The target was a MaoC/PaaZ C-terminal domain-containing protein from bacteria.

Target sequence: MLSPSEKKPSVGEALQPLDAGRIARSTLAFFGPASGDYHPIHLDIDVARSAGCDDVFAHGMLSMAYLARVLTNWVDQRQIRTLRGRFTAVTPIFGRPICSAVVTQISESSDGEQIATLELTTQLEDGTQTIFGSATVAI

Starting nanobody, numbered sequentially along the chain: EVQLQASGGGLVQAGGSLRLSCAASRSIANSVDMGWYRQAPGKQRELVASIFPGDITLYPDSVKGRFAISRDNAENTVYLQMNSLKPEDTAVYYCNTRFSRYLQFWGQGTQVTVSS

In silico complex, binder last:
């Protein structure tokens, strides 16, 4: 299978999605120190349950890292100009996030740089949308 | 505008199989995902299968191992193979194609009835 050209996106083009795989307890245990987000709600089931959740759930920044990888699988990281995400549901432990991206606009910056605007989403196996996001990428 | 036509429903005995088809009126090659949903009377519509570019597939636990989604881009058609059917699978099944978060199209439903 040929990879899409990184230099020729069109409006409506869907990128190759990222299958982040099932989030294990060890995933969260390693991400805490790697990110500096040590909040116990992501590690300690008793804390998560006292906050009204059934179990621990993923760090927001872990979920954002998965979204960034959809882009970096396509372009060099230095081409990413903005990346934003709004969290619409928690990503639970053992969830399997699928991150998707589609080009919604091609424009030109004031510097003459061509910019792709992308819409990003993350979906769990049951169809729950967990993140709605956007990005801009120099092309 | 994409029109989707779902077909292949019917009455089947528990343990049986059905294959649903969803034909699209134009190319689905650039869709973000395609999916099958179902809705039983009095219940909310729920996802039963999704397929993404690169043929990544998702299934909720209720159907995993029994249902398989596939697509044929040359025919602009998505399929749902349903095996080991149970009475609780009785519902109207709808197909969907999504091109962005706010741009998606739905087919008319096809009834699946599983008798015990």
């Amino acid at each position: 299978m040929l990879s899409p050209s990184e230099k020729k996106p069109s409006v409506g083009e869907a990128l190759q999605p990222l299958d982040a795989g099932r989030i294990a307890r060890s995933t969260l245990a390693f991400f805490g120190p790697a990110s500096g987000d040590y909040h116990p709600i992501h590690l300690d089931i008793d804390v998560a349950r006292s906050a009204g959740c059934d179990d621990v759930f993923a760090h927001g920044m872990l979920s954002m890292a998965y979204l960034a990888r959809v882009l970096t699988n396509w372009v060099d990281q230095r081409q990413i100009r903005t990346l934003r995400g709004r969290f619409t549901a928690v990503t639970p432990i053992f969830g399997r996030p699928i991150c998707s991206a589609v080009v919604t606009q091609i424009s030109e910056s004031s510097d003459g740089e061509q910019i792709a605007t992308l819409e990003l989403t993350t979906q769990l196996e049951d169809g729950t949308q967990t993140i709605f996001g956007s990005a801009t990428v120099a092309i | 505008e994409v029109q989707l036509q779902a077909s292949g429903g019917g009455l089947v005995q528990a343990g049986g199989s059905l294959r649903l088809s969803c034909a699209a009126s134009r190319s689905i090659a650039n869709s973000v995902d395609m999916g099958w949903y179902r809705q039983a009377p009095g219940k909310q519509r729920e996802l039963v299968a999704s397929i993404f570019p690169g043929d990544i597939t998702l299934y909720p636990d209720s159907v995993k191992g029994r249902f398989a989604i596939s697509r044929d881009n040359a025919e602009n058609t998505v399929y749902l193979q349903m095996n080991s059917l149970k009475p609780e699978d009785t519902a109207v099944y709808y197909c969907n194609t999504r091109f962005s978060r706010y741009l998606q199209f739905w087919g008319q439903g096809t009834q699946v009835t599983v008798s015990s």

All binding outcomes were judged from predicted complexes, so structures and outcomes alike were computed rather than measured.

The first candidate combined the binder mutations p.Val32Met and p.Ser50Tyr, and computed binding went down sharply. In the parent sequence, Val32 in CDR1 rested against target Val102, and Ser50 in CDR2 hydrogen-bonded to target Gln123. The mutant could not be placed reliably on the target. Either larger side chain may have crowded the interface, but their effects could not be separated.

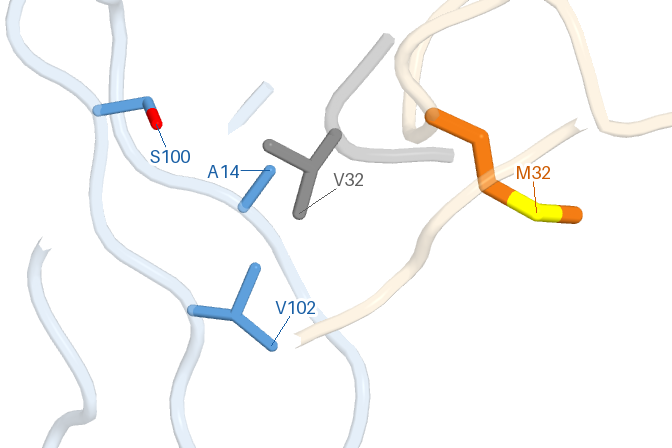
The p.Val32Met site with target Ala14, Ser100 and Val102, showing the old side chain in gray, the new one in orange and target residues in blue. These views use one predicted model apiece and draw its polar contacts as dashes; the text counts only contacts that most of the models share.

With p.Phe99Trp in CDR3, the modelled interface deteriorated severely. Binder Phe99 had only grazed target Val102, and the tryptophan version had no dependable binding position. The larger indole ring may have been hard to accommodate.

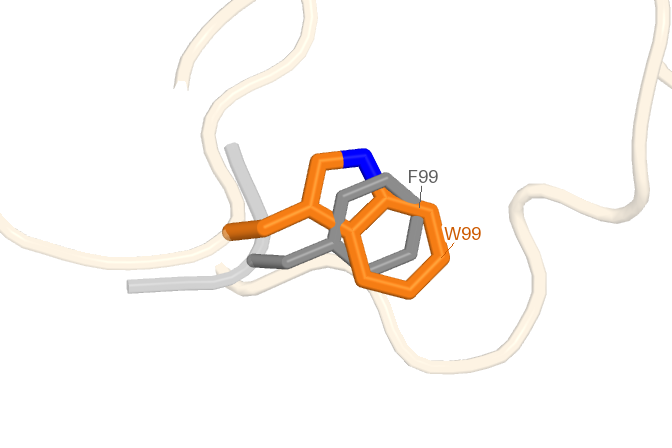
The p.Phe99Trp site, with no target residue near enough to draw.

The predicted effect of p.Ser100Ile, also in CDR3, was strongly negative. Serine had lightly touched target Val102 and Glu119, whereas isoleucine lay against target Thr104 in a shifted pose. Binder Tyr37 gained contacts with target Gln123, Asp126 and Gly127, but binder Ser50, Phe52 and Pro53 lost theirs with target Gln123, Ile98 and Pro17, respectively. Fitting in the branched hydrophobic group apparently came at the expense of CDR2.

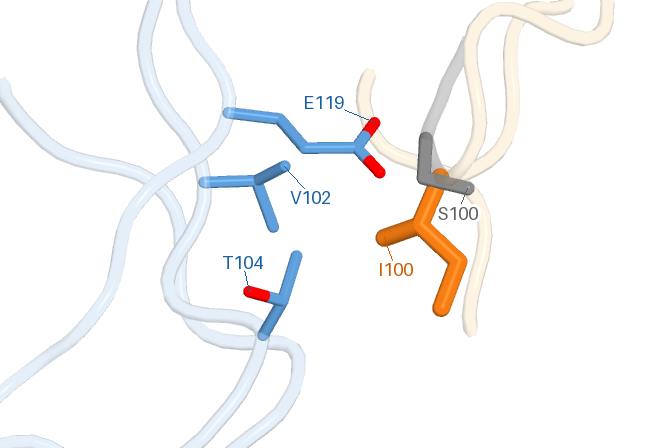
The p.Ser100Ile site with target Val102, Thr104 and Glu119.

The next candidate carried p.Tyr102Arg in CDR3, and computed binding went up. Tyrosine had brushed target Glu119, while arginine made no consistent target contact. A positive charge near that glutamate may have helped, but the contacts did not explain the gain. This candidate became the parent sequence.

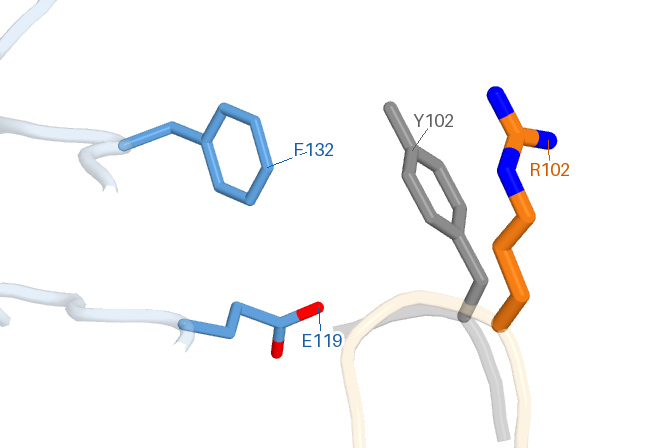
The p.Tyr102Arg site with target Glu119 and Phe132.

When p.Asn30Leu was paired with p.Leu58Met, the modelled interface deteriorated greatly. Binder position 30 in CDR1 skimmed target Gly12, Glu13 and Ala14 both before and after. In CDR2, Met58 kept leucine's contacts with target Arg96, Ile98 and Glu125 and also reached target Leu124, while binder Ile56 lost its packing against target Pro17. That loss may have mattered, though neither mutation could be blamed individually.

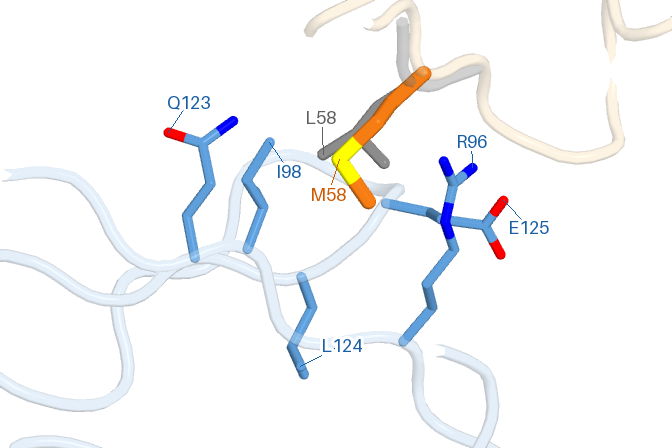
The p.Leu58Met site with target Arg96, Ile98, Gln123, Leu124 and Glu125.

For p.Gly54Ala in CDR2, the predicted effect was negative. Glycine had made marginal contact with target Gln16, and alanine added only a faint touch of target Met1. These contacts explained little, although the loop may have needed glycine's backbone freedom after binder Pro53.

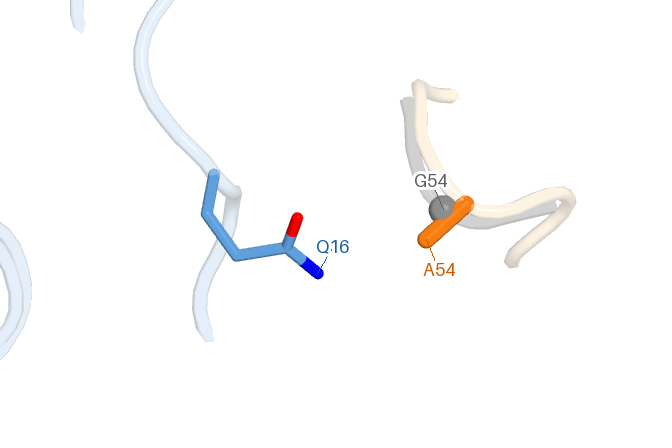
The p.Gly54Ala site with target Gln16.

Introducing p.Phe99Tyr left computed binding essentially unchanged. Both rings only grazed target Val102, suggesting that the added hydroxyl found no useful partner. The parent sequence kept phenylalanine.

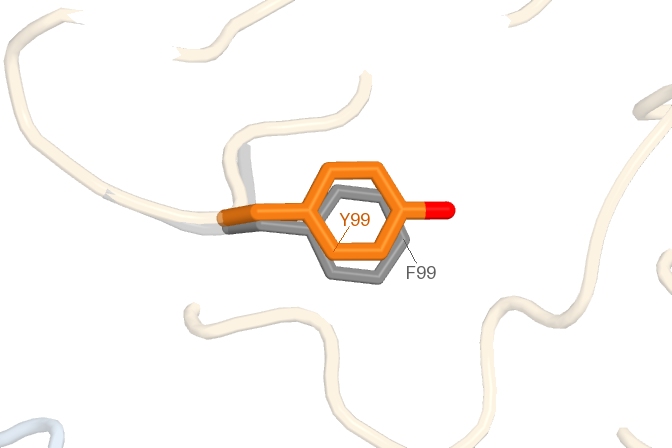
The p.Phe99Tyr site, with no target residue within drawing range.

With p.Arg98Gln in CDR3, computed binding went down steeply. Binder Arg98 had hydrogen-bonded to Thr121 on a target strand, and the shorter, neutral glutamine yielded no credible complex. Arginine's reach, its charge or its influence on loop shape could each have been involved.

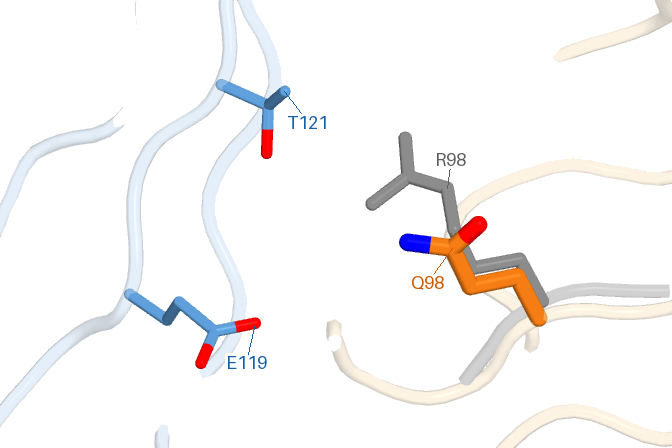
The p.Arg98Gln site with target Glu119 and Thr121.

The p.Leu58Trp mutation caused the modelled interface to deteriorate. Leucine had sat against target Arg96, Ile98 and Glu125, but tryptophan met target His39, Val47 and Ala51 in a different binding arrangement. The relocation suggested that the original site had too little room for an indole.

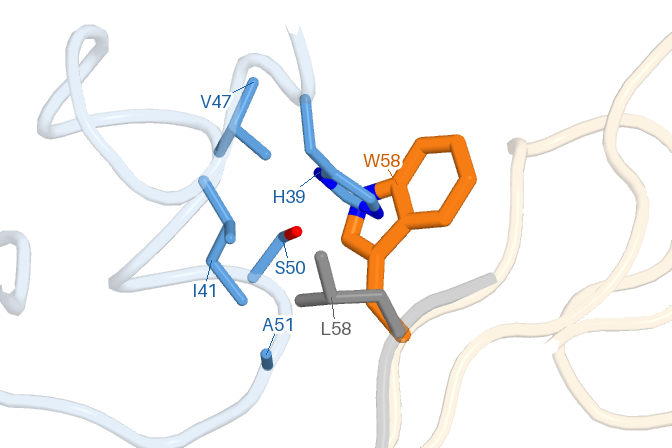
The p.Leu58Trp site with target His39, Ile41, Val47, Ser50 and Ala51, with the old binder laid onto the new pose.

Together, p.Val32Leu and p.Phe52Thr had a large negative predicted effect. Binder Val32 and Phe52 had made hydrophobic contacts with the target strand residues Val102 and Ile98, respectively, and the mutant's placement was uncertain. Extra bulk at position 32, loss of the aromatic ring at 52, or both may have been responsible.

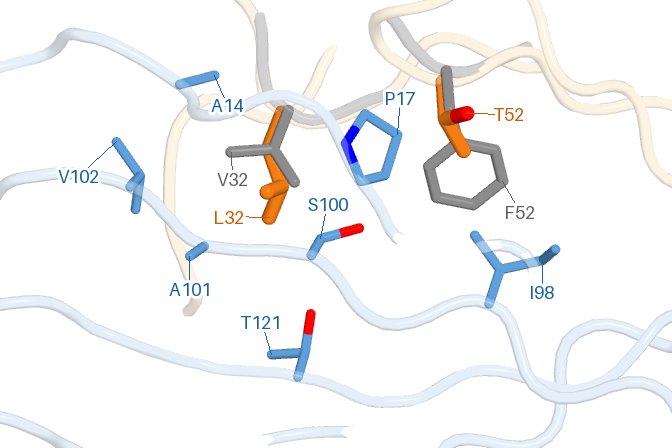
The p.Val32Leu and p.Phe52Thr sites laid onto the earlier pose, with target residues including Pro17, Ile98 and Val102.

In the candidate carrying p.Arg98His, the modelled interface deteriorated drastically. Arginine had reached target Thr121, whereas histidine gave no trustworthy arrangement of the two chains. Like glutamine, histidine is shorter and mostly uncharged, which again suggested a role for arginine's length or charge.

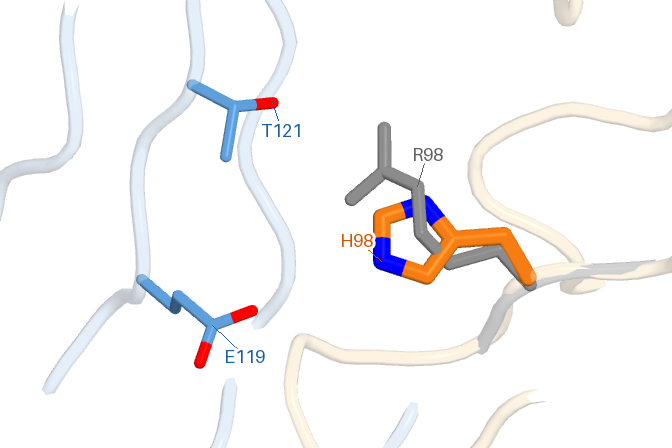
The p.Arg98His site with target Glu119 and Thr121.

When p.Met34Ser was combined with p.Tyr59Asn, the modelled interface improved. Binder position 34 in CDR1 had no persistent target contact in either form, and position 59 in CDR2 stayed in light contact with target Glu125. The hydrogen bond from binder Arg98 to target Thr121 disappeared, so that bond alone was unlikely to explain the earlier sensitivity of Arg98. The contacts did not account for the gain, and neither mutation was tested alone. Both entered the parent sequence.

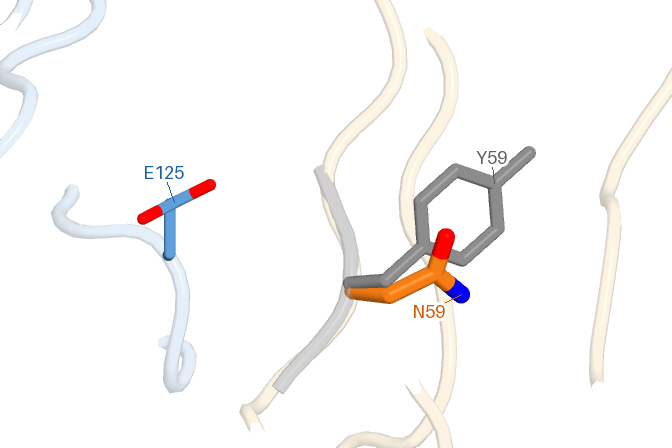
The p.Tyr59Asn site with target Glu125.

The predicted effect of p.Leu58Thr was positive. Threonine stayed against target Ile98 and Glu125 but gave up leucine's packing with target Arg96. A compact side chain bearing both a methyl and a hydroxyl may have suited this partly hydrophobic, partly charged patch, consistent with the poorer candidates that carried methionine or tryptophan. The mutation was carried forward.

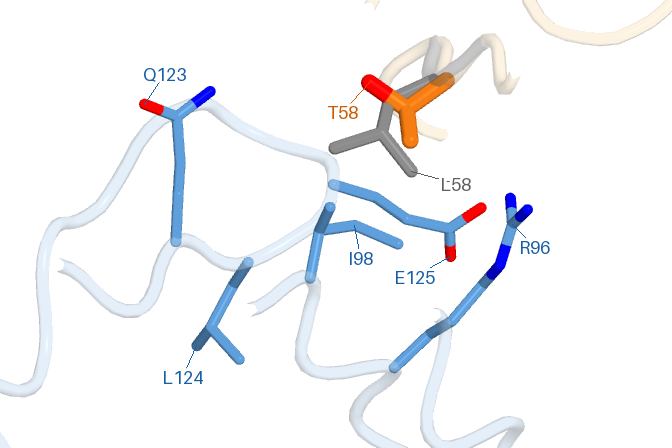
The p.Leu58Thr site with target Arg96, Ile98, Gln123, Leu124 and Glu125.

After p.Asn30Ile and p.Ile56Arg were introduced together, computed binding went down substantially. Binder Asn30 had only skimmed target Gly12 and Ala14, while binder Ile56 had lain against target Pro17 and Asp19. No reliable complex emerged. Arginine might have disrupted that packing or been repelled by target Arg96, but the mutation at position 30 could also have contributed.

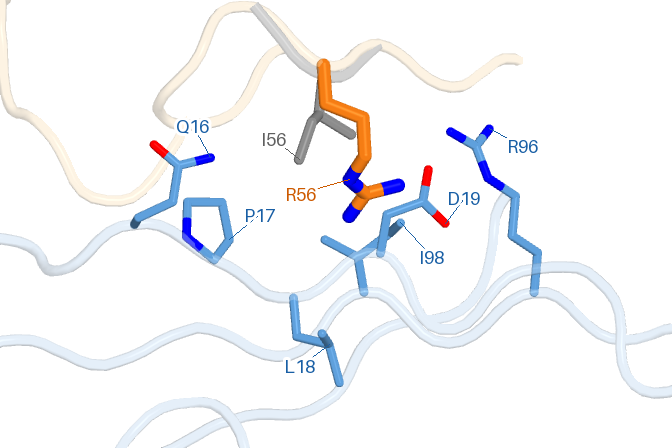
The p.Ile56Arg site laid onto the earlier pose, with target residues including Pro17, Asp19 and Arg96.

For p.Phe99Ile, the predicted effect was roughly neutral. Isoleucine touched target Val102 as lightly as phenylalanine had, and binder Pro53 gained a backbone hydrogen bond to target Gln16 without evident benefit. An aromatic ring therefore seemed unnecessary at position 99. The mutation was not retained.

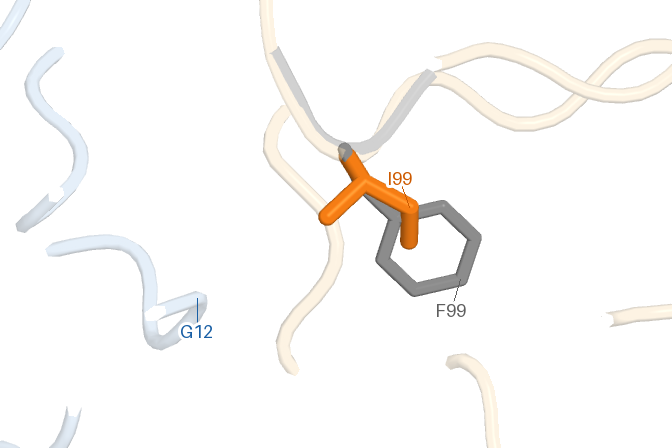
The p.Phe99Ile site with target Gly12.

The best design overall carried p.Met34Ser, p.Leu58Thr, p.Tyr59Asn and p.Tyr102Arg. Its computed binding was far above that of the starting nanobody, and its interface was predicted with confidence.

Final sequence: EVQLQASGGGLVQAGGSLRLSCAASRSIANSVDSGWYRQAPGKQRELVASIFPGDITTNPDSVKGRFAISRDNAENTVYLQMNSLKPEDTAVYYCNTRFSRRLQFWGQGTQVTVSS

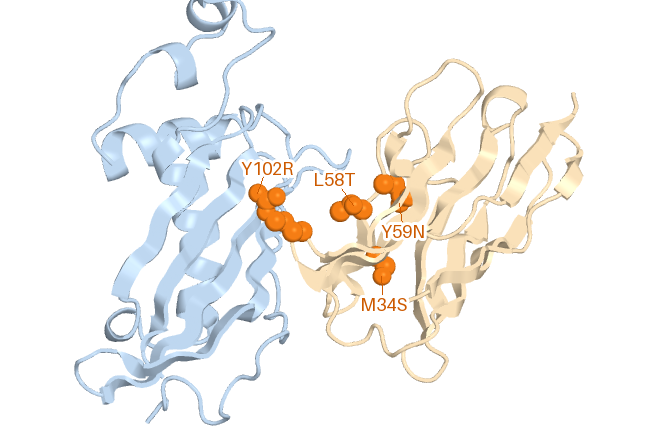
The whole final complex, with the target in pale blue, the binder in pale orange and side chains that differ from the start as orange spheres.

The predictions favored an interface built largely around CDR2, with hydrophobic side chains meeting the target's nonpolar residues. Binder Phe52 lay against target Ile98, binder Pro53 and Ile56 against target Pro17, and Val32 of CDR1 against target Val102. Small, polar threonine did best at binder position 58, beside target Ile98 and Glu125, while the backbone of binder Thr57 hydrogen-bonded to target Arg96. In the framework, Leu47 and Pro60 met target Asp126, and Lys64 formed a salt bridge with target Glu125. In CDR3, Arg101 rested on target Phe132 and made a backbone hydrogen bond to target Glu119. Binder Lys64 and Arg101 also sat near like charges, target Arg22 and Arg86 respectively, but neither was varied.

Elsewhere in the binder, the predictions favored glycine at 54, serine at 100, arginine at 98 and 102, and the Ser34 and Asn59 pair, while position 99 accepted phenylalanine, tyrosine or isoleucine. They disfavored tryptophan at 58 or 99, alanine at 54, isoleucine at 100, and glutamine or histidine at 98. Larger residues at 32 or 50, hydrophobic residues at 30, methionine at 58 and replacement of Phe52 or Ile56 also looked risky, although that evidence came only from paired mutations.